# Editing a nanobody against a Desulfonema M15C peptidase

The starting design is a 123-residue nanobody set against an M15C peptidase from Desulfonema, or possibly one domain of it. Every structure and binding outcome here comes from computational prediction, not from experiment.

Target: MKKKYLIIIIWLVCIVSQNHGFGFQAAGSFEHPVIDSSLTWNQALIKKSGLAAPDDIVKDQVLLTVLYYSFDDKIHQGQIIIHKELAADIKMIFALALKEKFPFQSVIPVSQFDWDDNKSMKANNTSGFNYRNAAGSKSLSQHAFGRAVDINPFLNPYIKNNISLPLGSQYKPGKPGTLSHNSPLVKAFLNLGWIWGGNWKTIKDYQHFQKPRAK

Starting nanobody: QVKLEESGGGSVQAGGSLRLSCAASGHDIWNFKAGWFRQVPGKEREGVARILTIVGLKWYADSVRDRFTISQDNAKNTVYLQMNSLKLEDTAIYYCTLTELFYETSSSGKRVWGQGTQVTVSS

The predicted pose of the binder on its target:
């Protein structure tokens, strides 16, 4: 009897609190998004020990705050680091993604994954700047200049010789958060002059878009 | 430079209606969250209604839900606040605002305010 009354009292207080505070201001709206990243510049650009990006590259980057839908059907807020020249393009891409309800898992600077591209990809994290070589290459990636983005890498894998990376990933076009030739986001990137890794012949890099510096 | 001009304020008896307009110039509003705040003298500004202009998602304060409607006309670069069933406690200066959706973190998300329009509700 006493436990029953205590449970009922707690339940009624929770209901009233939810109706006055939580029911109208629940996390995941555009007014109160789920916060996935709210870093300062210094927190977002914490240099990796032993592989520091040159200052003249870092100074050309900007840290953008963005809104996006995620797979929980809620609005999230995250951050992406990109070359300042490409910031307007990326803002237009996220605006279109929001309009089309294209879901992102997360948009978090790779510094929060210890600058480890594999950790970021395995988490299905959308990202930009990362000072590193291209996969299987001695050449710097376009990510090293802030001139590339990877979108939902676990859903949009890198495929070479029938091996998908990150490990355990599979490319299933038509699923939410996947990219194919018919995707509005792919068309938008191409119309903005970006190159899509899904159009490459020797490998397929479905997550990857880049816009190298013009000569 | 984005500039905001509010109009449509004035005096009305309780139970009446007013329509506020906020016309933006100098920039398209696609990269903004638009909204209305109000302030009673001696009190803090409070949010009234917001709209995410790209997708038309709306938010209302509990005190105005079901009485006020926010809307947009993208062709006129204008946001509206339709205020119905006005109460004495709705008397305030109403401010239009635009806040950037996608912004460089060093800027802290730029917000632009209108000059305000008085709404007075009398019994």
């Amino acid at each position: 009897m006493k436990k029953k009354y205590l449970i009922i009292i707690i339940w009624l207080v929770c209901i009233v609190s939810q109706n006055h505070g939580f029911g109208f201001q629940a996390a995941g709206s555009f007014e109160h998004p789920v916060i996935d990243s709210s870093l300062t510049w210094n927190q977002a650009l914490i240099k990796k020990s032993g592989l520091a990006a040159p200052d003249d590259i870092v100074k050309d980057q900007v840290l953008l705050t963005v809104l996006y839908y995620s797979f929980d059907d809620k609005i999230h807020q995250g951050q992406i680091i990109i070359h300042k020249e490409l910031a307007a393009d990326i803002k237009m891409i996220f605006a279109l993604a929001l309009k089309e309800k294209f879901p992102f898992q997360s948009v978090i600077p790779v510094s929060q994954f210890d600058w480890d591209d594999n950790k970021s990809m395995k988490a299905n994290n959308t990202s930009g700047f990362n000072y590193r070589n291209a996969a299987g290459s001695k050449s710097l990636s376009q990510h090293a200049f802030g001139r590339a983005v990877d979108i939902n890498p676990f859903l949009n894998p890198y495929i070479k010789n029938n091996i998908s990376l990150p490990l355990g990933s599979q490319y299933k076009p038509g699923k939410p958060g996947t990219l194919s030739h018919n995707s509005p986001l792919v068309k938008a990137f191409l119309n903005l002059g970006w190159i899509w890794g899904g159009n490459w012949k020797t490998i397929k890099d479905y997550q990857h878009f880049q816009k190298p510096r013009a000569k | 430079q984005v500039k905001l001009e509010e109009s449509g304020g004035g005096s009305v008896q309780a139970g009446g209606s007013l329509r506020l307009s906020c016309a933006a110039s100098g920039h398209d509003i696609w990269n903004f969250k638009a909204g209305w705040f109000r302030q009673v003298p001696g009190k803090e500004r409070e949010g009234v209604a917001r709209i995410l202009t790209i997708v038309g998602l709306k938010w209302y304060a509990d005190s105005v839900r079901d009485r006020f409607t926010i809307s947009q006309d993208n062709a006129k670069n204008t946001v509206y606040l339709q205020m119905n069933s006005l109460k004495l406690e709705d008397t305030a200066i109403y401010y239009c605002t635009l806040t950037e959706l996608f912004y460089e973190t060093s800027s802290s998300g730029k917000r632009v305010w209108g000059q305000g329009t008085q709404v007075t509700v009398s019994s």

Residues are numbered sequentially along each chain, without an antibody numbering scheme.

The nanobody's CDR3 runs alongside a target strand, with Y103 and T105 hydrogen bonding backbone to backbone with target T65 and L63. Binder F102 lies between that strand (V66, L67) and a target helix (K91, F94, A95). Binder W30 in CDR1, and I54 and V55 in CDR2, rest on the same helix. Binder K33, R50, L52, L57 and W59 surround F30 in a target loop, and K33 and R50 form salt bridges with the neighboring E31.

Each round edits the parent, meaning the best design so far.

## Round 1: F102W and T105L

With the parent as the baseline, F102W and T105L sharply lower predicted affinity. The variant has no reliable pose, so its contacts cannot be read. In the parent, F102 fills the space between the target's strand and helix, while T105 hydrogen bonds to target L63, T65 and Q79. Tryptophan may be too bulky, and leucine lacks threonine's hydroxyl, but either edit could be responsible. The parent stays.

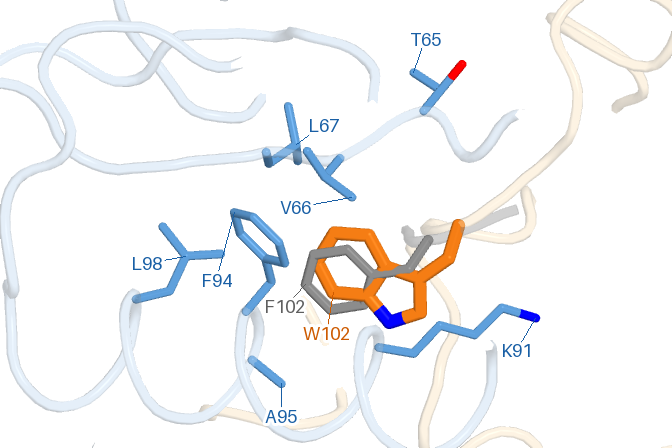
F102W near target V66, L67, K91, F94 and A95, with the old side chain gray, the new one orange and target residues blue. Dashes in these pictures mark polar contacts in a single prediction; the discussion ignores those that don't recur across predictions.

## Round 2: F102S and E104Y

After F102S and E104Y, both in CDR3, modelled binding deteriorates severely. No trustworthy placement emerges. Small, polar serine would leave the greasy space around F102 mostly empty, and tyrosine puts a ring where E104 lay against target V62. The vacancy is a plausible cause, though the edits are not separated. Neither is kept.

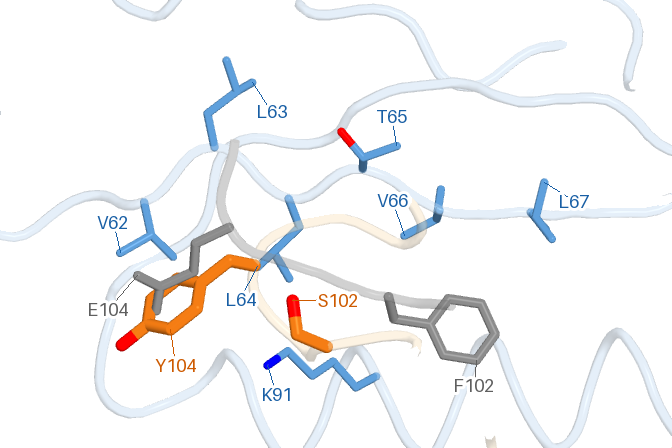
F102S and E104Y laid onto the parent's pose, near target V62, V66, L67 and K91.

## Round 3: L101R and F102K

In the L101R and F102K variant, the predicted interaction is greatly weakened. Again the binder's position is uncertain. In CDR3, L101 only grazed target T65 and L67, while F102 sat among largely nonpolar side chains. Burying positive charge there, close to target K91, would probably be costly. The pair is dropped.

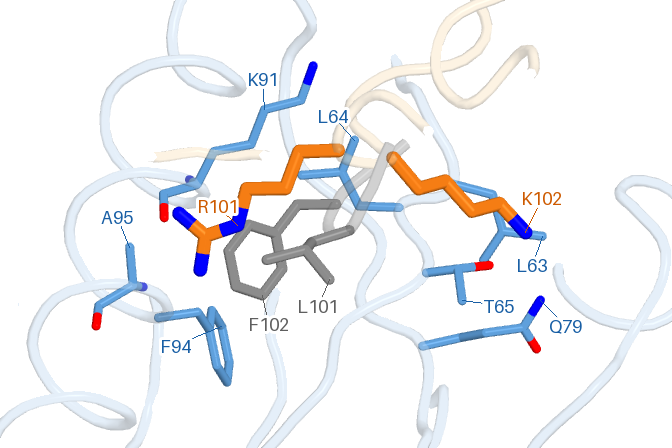
L101R and F102K laid onto the parent's pose, near target T65, K91, F94 and A95.

## Round 4: F102S and T105L

F102S with T105L likely makes the nanobody a far looser binder than the parent. The prediction settles on no dependable arrangement. These edits remove both the ring that reaches the target helix and the hydroxyl beside the target strand. Each has appeared before, but never alone, so their separate costs remain unknown. The parent is unchanged.

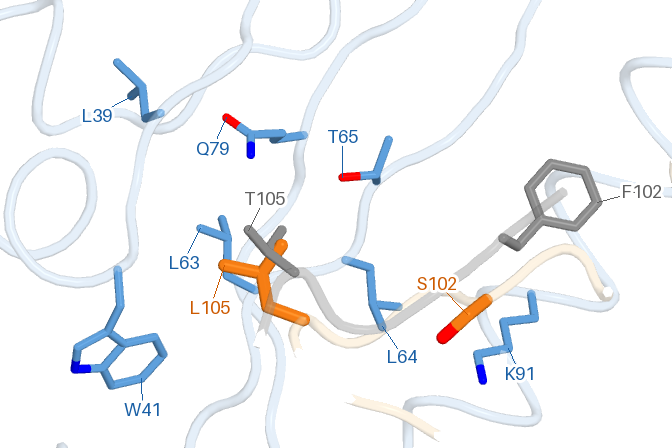
F102S and T105L laid onto the parent's pose, near target L63, T65, Q79 and K91.

## Round 5: Y103K

Y103K keeps predicted affinity at about the parent's level. The tyrosine's packing against target T65 disappears, but lysine retains the backbone hydrogen bond to it, and binder E104 picks up contact with target L64. Strand pairing uses main-chain atoms, which probably explains why such different side chains both serve in this CDR3 position. The edit is not carried forward.

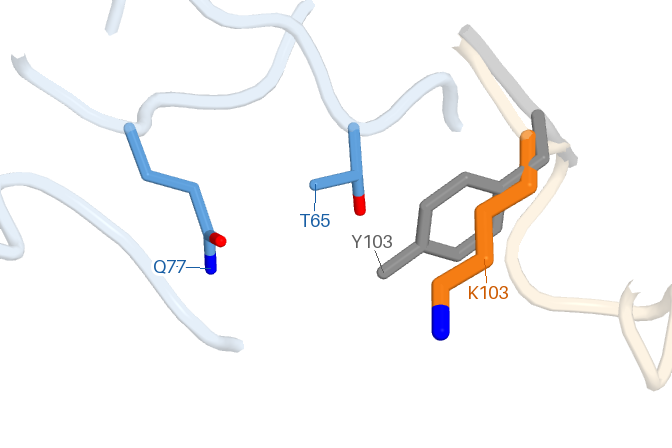
Y103K beside target T65 and Q77.

## Round 6: I54L and K58I

After I54L and K58I in CDR2, predicted binding improves greatly. I54 touched target A95, whereas L54 reaches both A95 and L98. Leucine branches farther from the backbone, which may suit this nonpolar helix face. K58 only brushed target F30, and I58 has no lasting contact.

The pose also shifts. Binder V55 moves from target K99 to F30, K33 and R50 stop packing on F30, and binder R111 gains a salt bridge to target E31. With so much moving, neither edit can take sole credit. This variant becomes the parent.

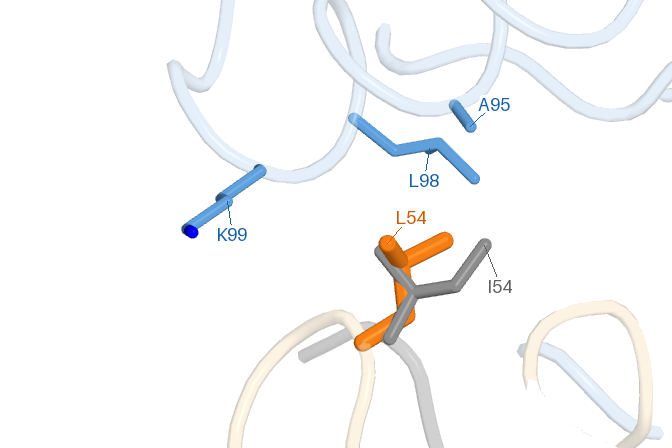
I54L beside target A95, L98 and K99.

## Round 7: L101V and S106E

In the L101V and S106E variant, the modelled interaction is strengthened. Where L101 skimmed the target strand, the shorter V101 sits against L67. At the other end of this CDR3 stretch, S106 had no stable contact, but E106 lies on target W41 and hydrogen bonds to its backbone. Glutamate's length plausibly lets it reach a backbone NH that serine cannot.

The binder shifts again, restoring K33 and R50 against target F30 and bringing R50 against E31, while the V55 contact with F30 and the R111 salt bridge go. Both edits enter the parent, their contributions unresolved.

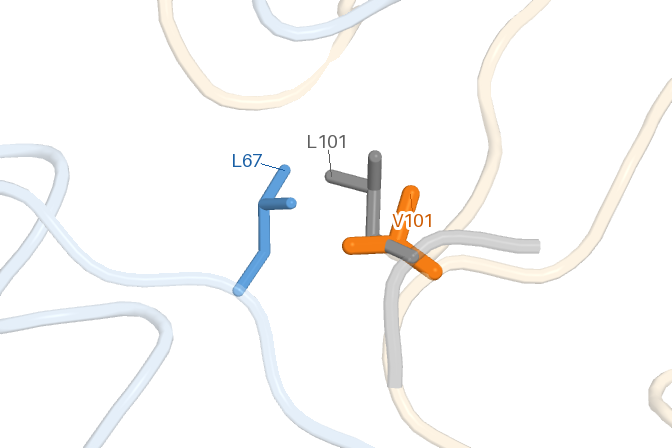
L101V beside target L67.

## Round 8: F102S and E106Y

F102S with E106Y is expected to give a much looser binder than the parent. The complex cannot be placed with confidence. Serine gives up F102's packing, which now extends to target L98, and tyrosine removes the carboxylate that reached target W41. All the serine variants at 102 have fared badly, so this says little about tyrosine at 106. Both edits are discarded.

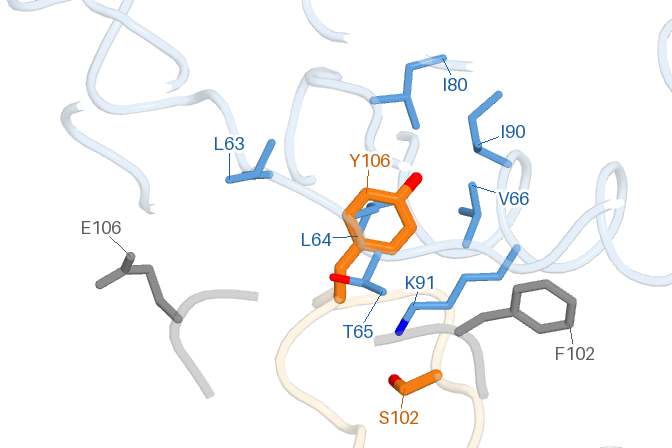
F102S and E106Y laid onto the parent's pose, near target L63, T65, V66 and K91.

## Round 9: K33G and L54P

Against the parent, K33G and L54P lower predicted affinity. Glycine in CDR1 loses K33's packing on target F30 and its salt bridge to E31. Proline in CDR2 hardly reaches target A95, where L54 covered A95, L98 and K99. Smaller side chains thus uncover both the loop and the helix, and proline may also constrain CDR2. New contacts from binder W30 and V55 to target M92 and A95 evidently do not compensate, and W59 and E104 lose target H32 and L64. The parent stands.

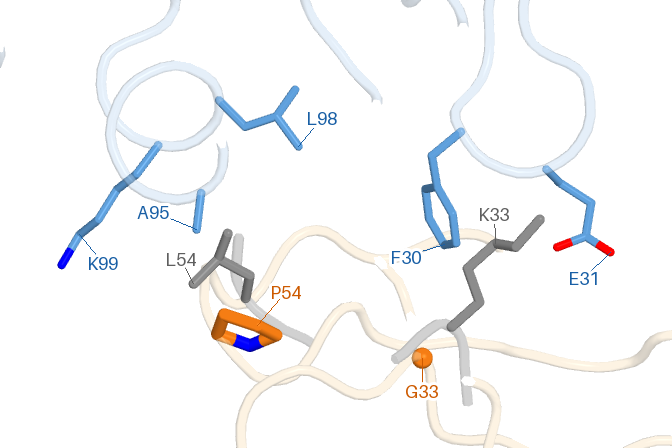
K33G and L54P near target F30, E31, A95, L98 and K99.

## Round 10: F102M and T105M

After F102M and T105M, computed binding remains comparable. M102 still meets target V66, K91 and A95, though not L67, F94 or L98. Long, flexible and nonpolar, methionine may partly stand in for the ring. M105 loses all of threonine's steady contacts, including the backbone pairing.

In a shifted pose, binder L52 reaches target L67, and K33 trades its salt bridge for a hydrogen bond to the target F30 backbone. Binder W30 and L54 lose target A95 and K99. The contacts do not fully explain why so many losses are tolerated. The parent is retained.

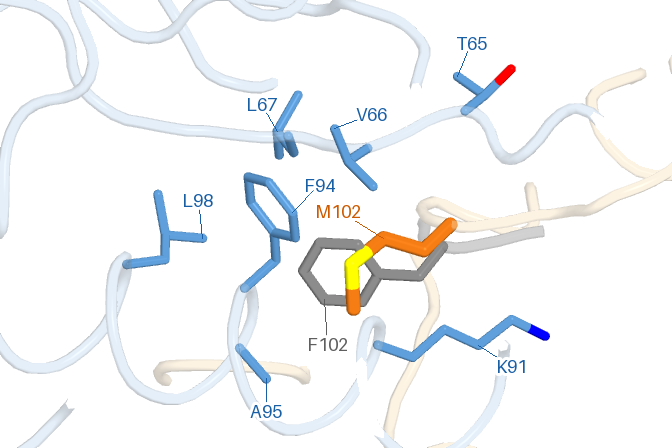
F102M among target V66, L67, K91, F94, A95 and L98.

## Round 11: T53V

In the T53V variant, the predicted interaction is strengthened. Neither side chain at this CDR2 position makes steady contact with the target, so contacts do not explain the gain. Replacing a hydroxyl with a methyl might help settle the loop that presents L52 and L54, but that is conjecture. T53V joins the parent.

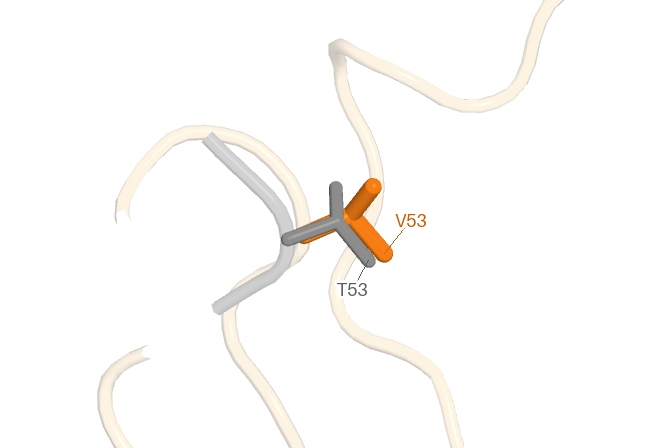
T53V, with no target residue close enough to be drawn.

## Round 12: D28S and T105V

D28S with T105V likely leaves the binder neither tighter nor looser. Position 28 in CDR1 stays clear of the target. Valine has roughly threonine's shape and keeps the packing and backbone pairing with target L63, but loses the hydroxyl's hydrogen bonds, including those to T65 and Q79. Binder K33 again swaps its salt bridge for a bond to the target F30 backbone. The hydroxyl seems dispensable in this combination, but neither edit is adopted.

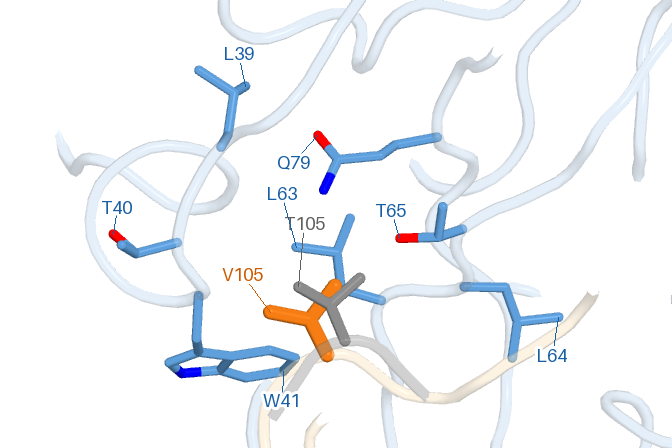
T105V near target W41, L63, T65 and Q79.

## Round 13: T99M and T105V

Relative to the parent, T99M and T105V lower predicted affinity. V105 holds target L63 as in the previous round, and binder position 99 in CDR3 has no steady contact before or after. However, binder E106 loses its hydrogen bond to target W41. The comparison suggests that the larger methionine disturbs CDR3 indirectly, although D28S could instead have masked a cost of valine. The parent stays.

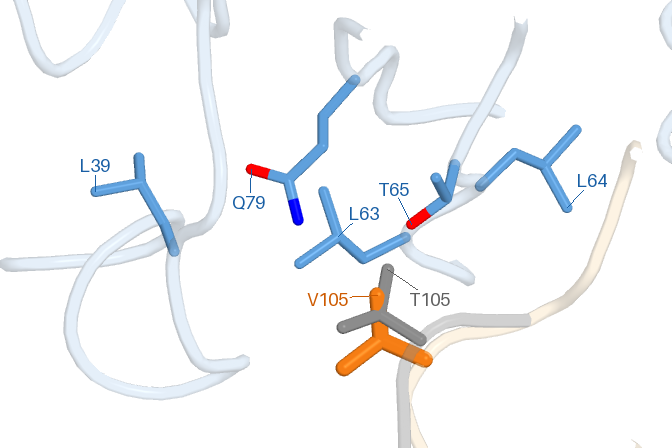
T105V near target L63, T65 and Q79.

## Round 14: K33S

After K33S, modelled binding remains comparable. Serine in CDR1 still touches target F30 but cannot form the salt bridge to E31. This single edit suggests that the bridge adds little, perhaps because binder R50 also pairs with E31 in the parent. The lysine is kept.

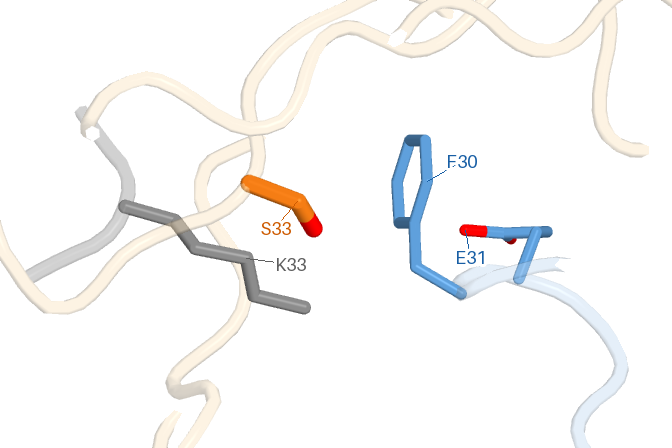
K33S beside target F30 and E31.

## Round 15: K33F and F102V

In the K33F and F102V variant, the predicted interaction is drastically weakened. No credible pose is obtained. Valine is nonpolar but may be too short to span from target strand to helix as F102 does. Phenylalanine at 33 removes the charge facing target E31 and could crowd F30. Either might be responsible, and both are dropped.

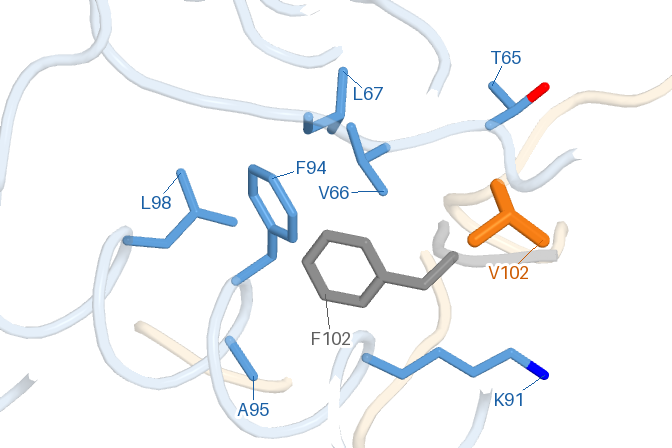
F102V laid onto the parent's pose, among target V66, L67, K91, F94 and A95.

## The final design

The best design is the round 11 variant, carrying T53V, I54L, K58I, L101V and S106E. It is predicted to bind far better than the start, with a confidently modelled interface.

Final nanobody: QVKLEESGGGSVQAGGSLRLSCAASGHDIWNFKAGWFRQVPGKEREGVARILVLVGLIWYADSVRDRFTISQDNAKNTVYLQMNSLKLEDTAIYYCTLTEVFYETESSGKRVWGQGTQVTVSS

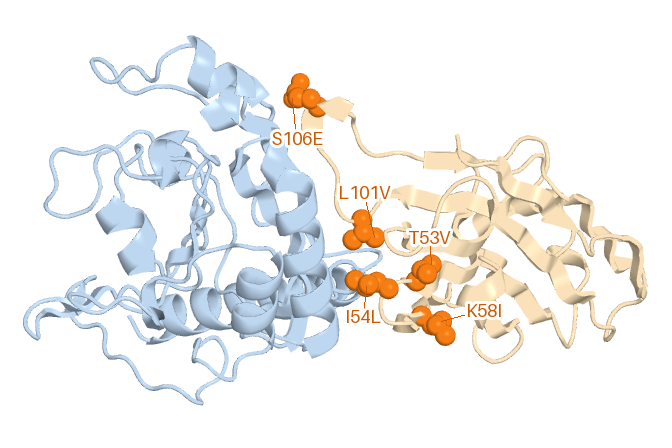
The whole final complex, with the target pale blue, the binder pale orange and side chains that differ from the start as orange spheres.

## What this target wants

The predictions favor a long, nonpolar side chain at binder 102, between target V66 and L67 and the K91–A95 stretch of helix. Phenylalanine serves, and methionine is tolerated alongside T105M. Variants carrying serine, valine, lysine or tryptophan there all fare far worse, though each includes a second edit.

Along the target strand, the favored designs pair binder 103 and 105 with the T65 and L63 backbone, with some freedom in side chain. Valine at 101 against target L67 and glutamate at 106 against W41 are favored as a pair. In CDR2, the predictions prefer leucine at 54 on the target helix, introduced with isoleucine at 58, and valine at 53 away from the interface.

Target F30 stays enclosed by binder L52, L57 and W59, with R50 pairing with E31, though none of these binder residues was varied. Position 33 can do without its charge. The predictions argue against K33G with L54P, against T99M with T105V, and most strongly against the variants that put a short, charged or oversized residue at 102.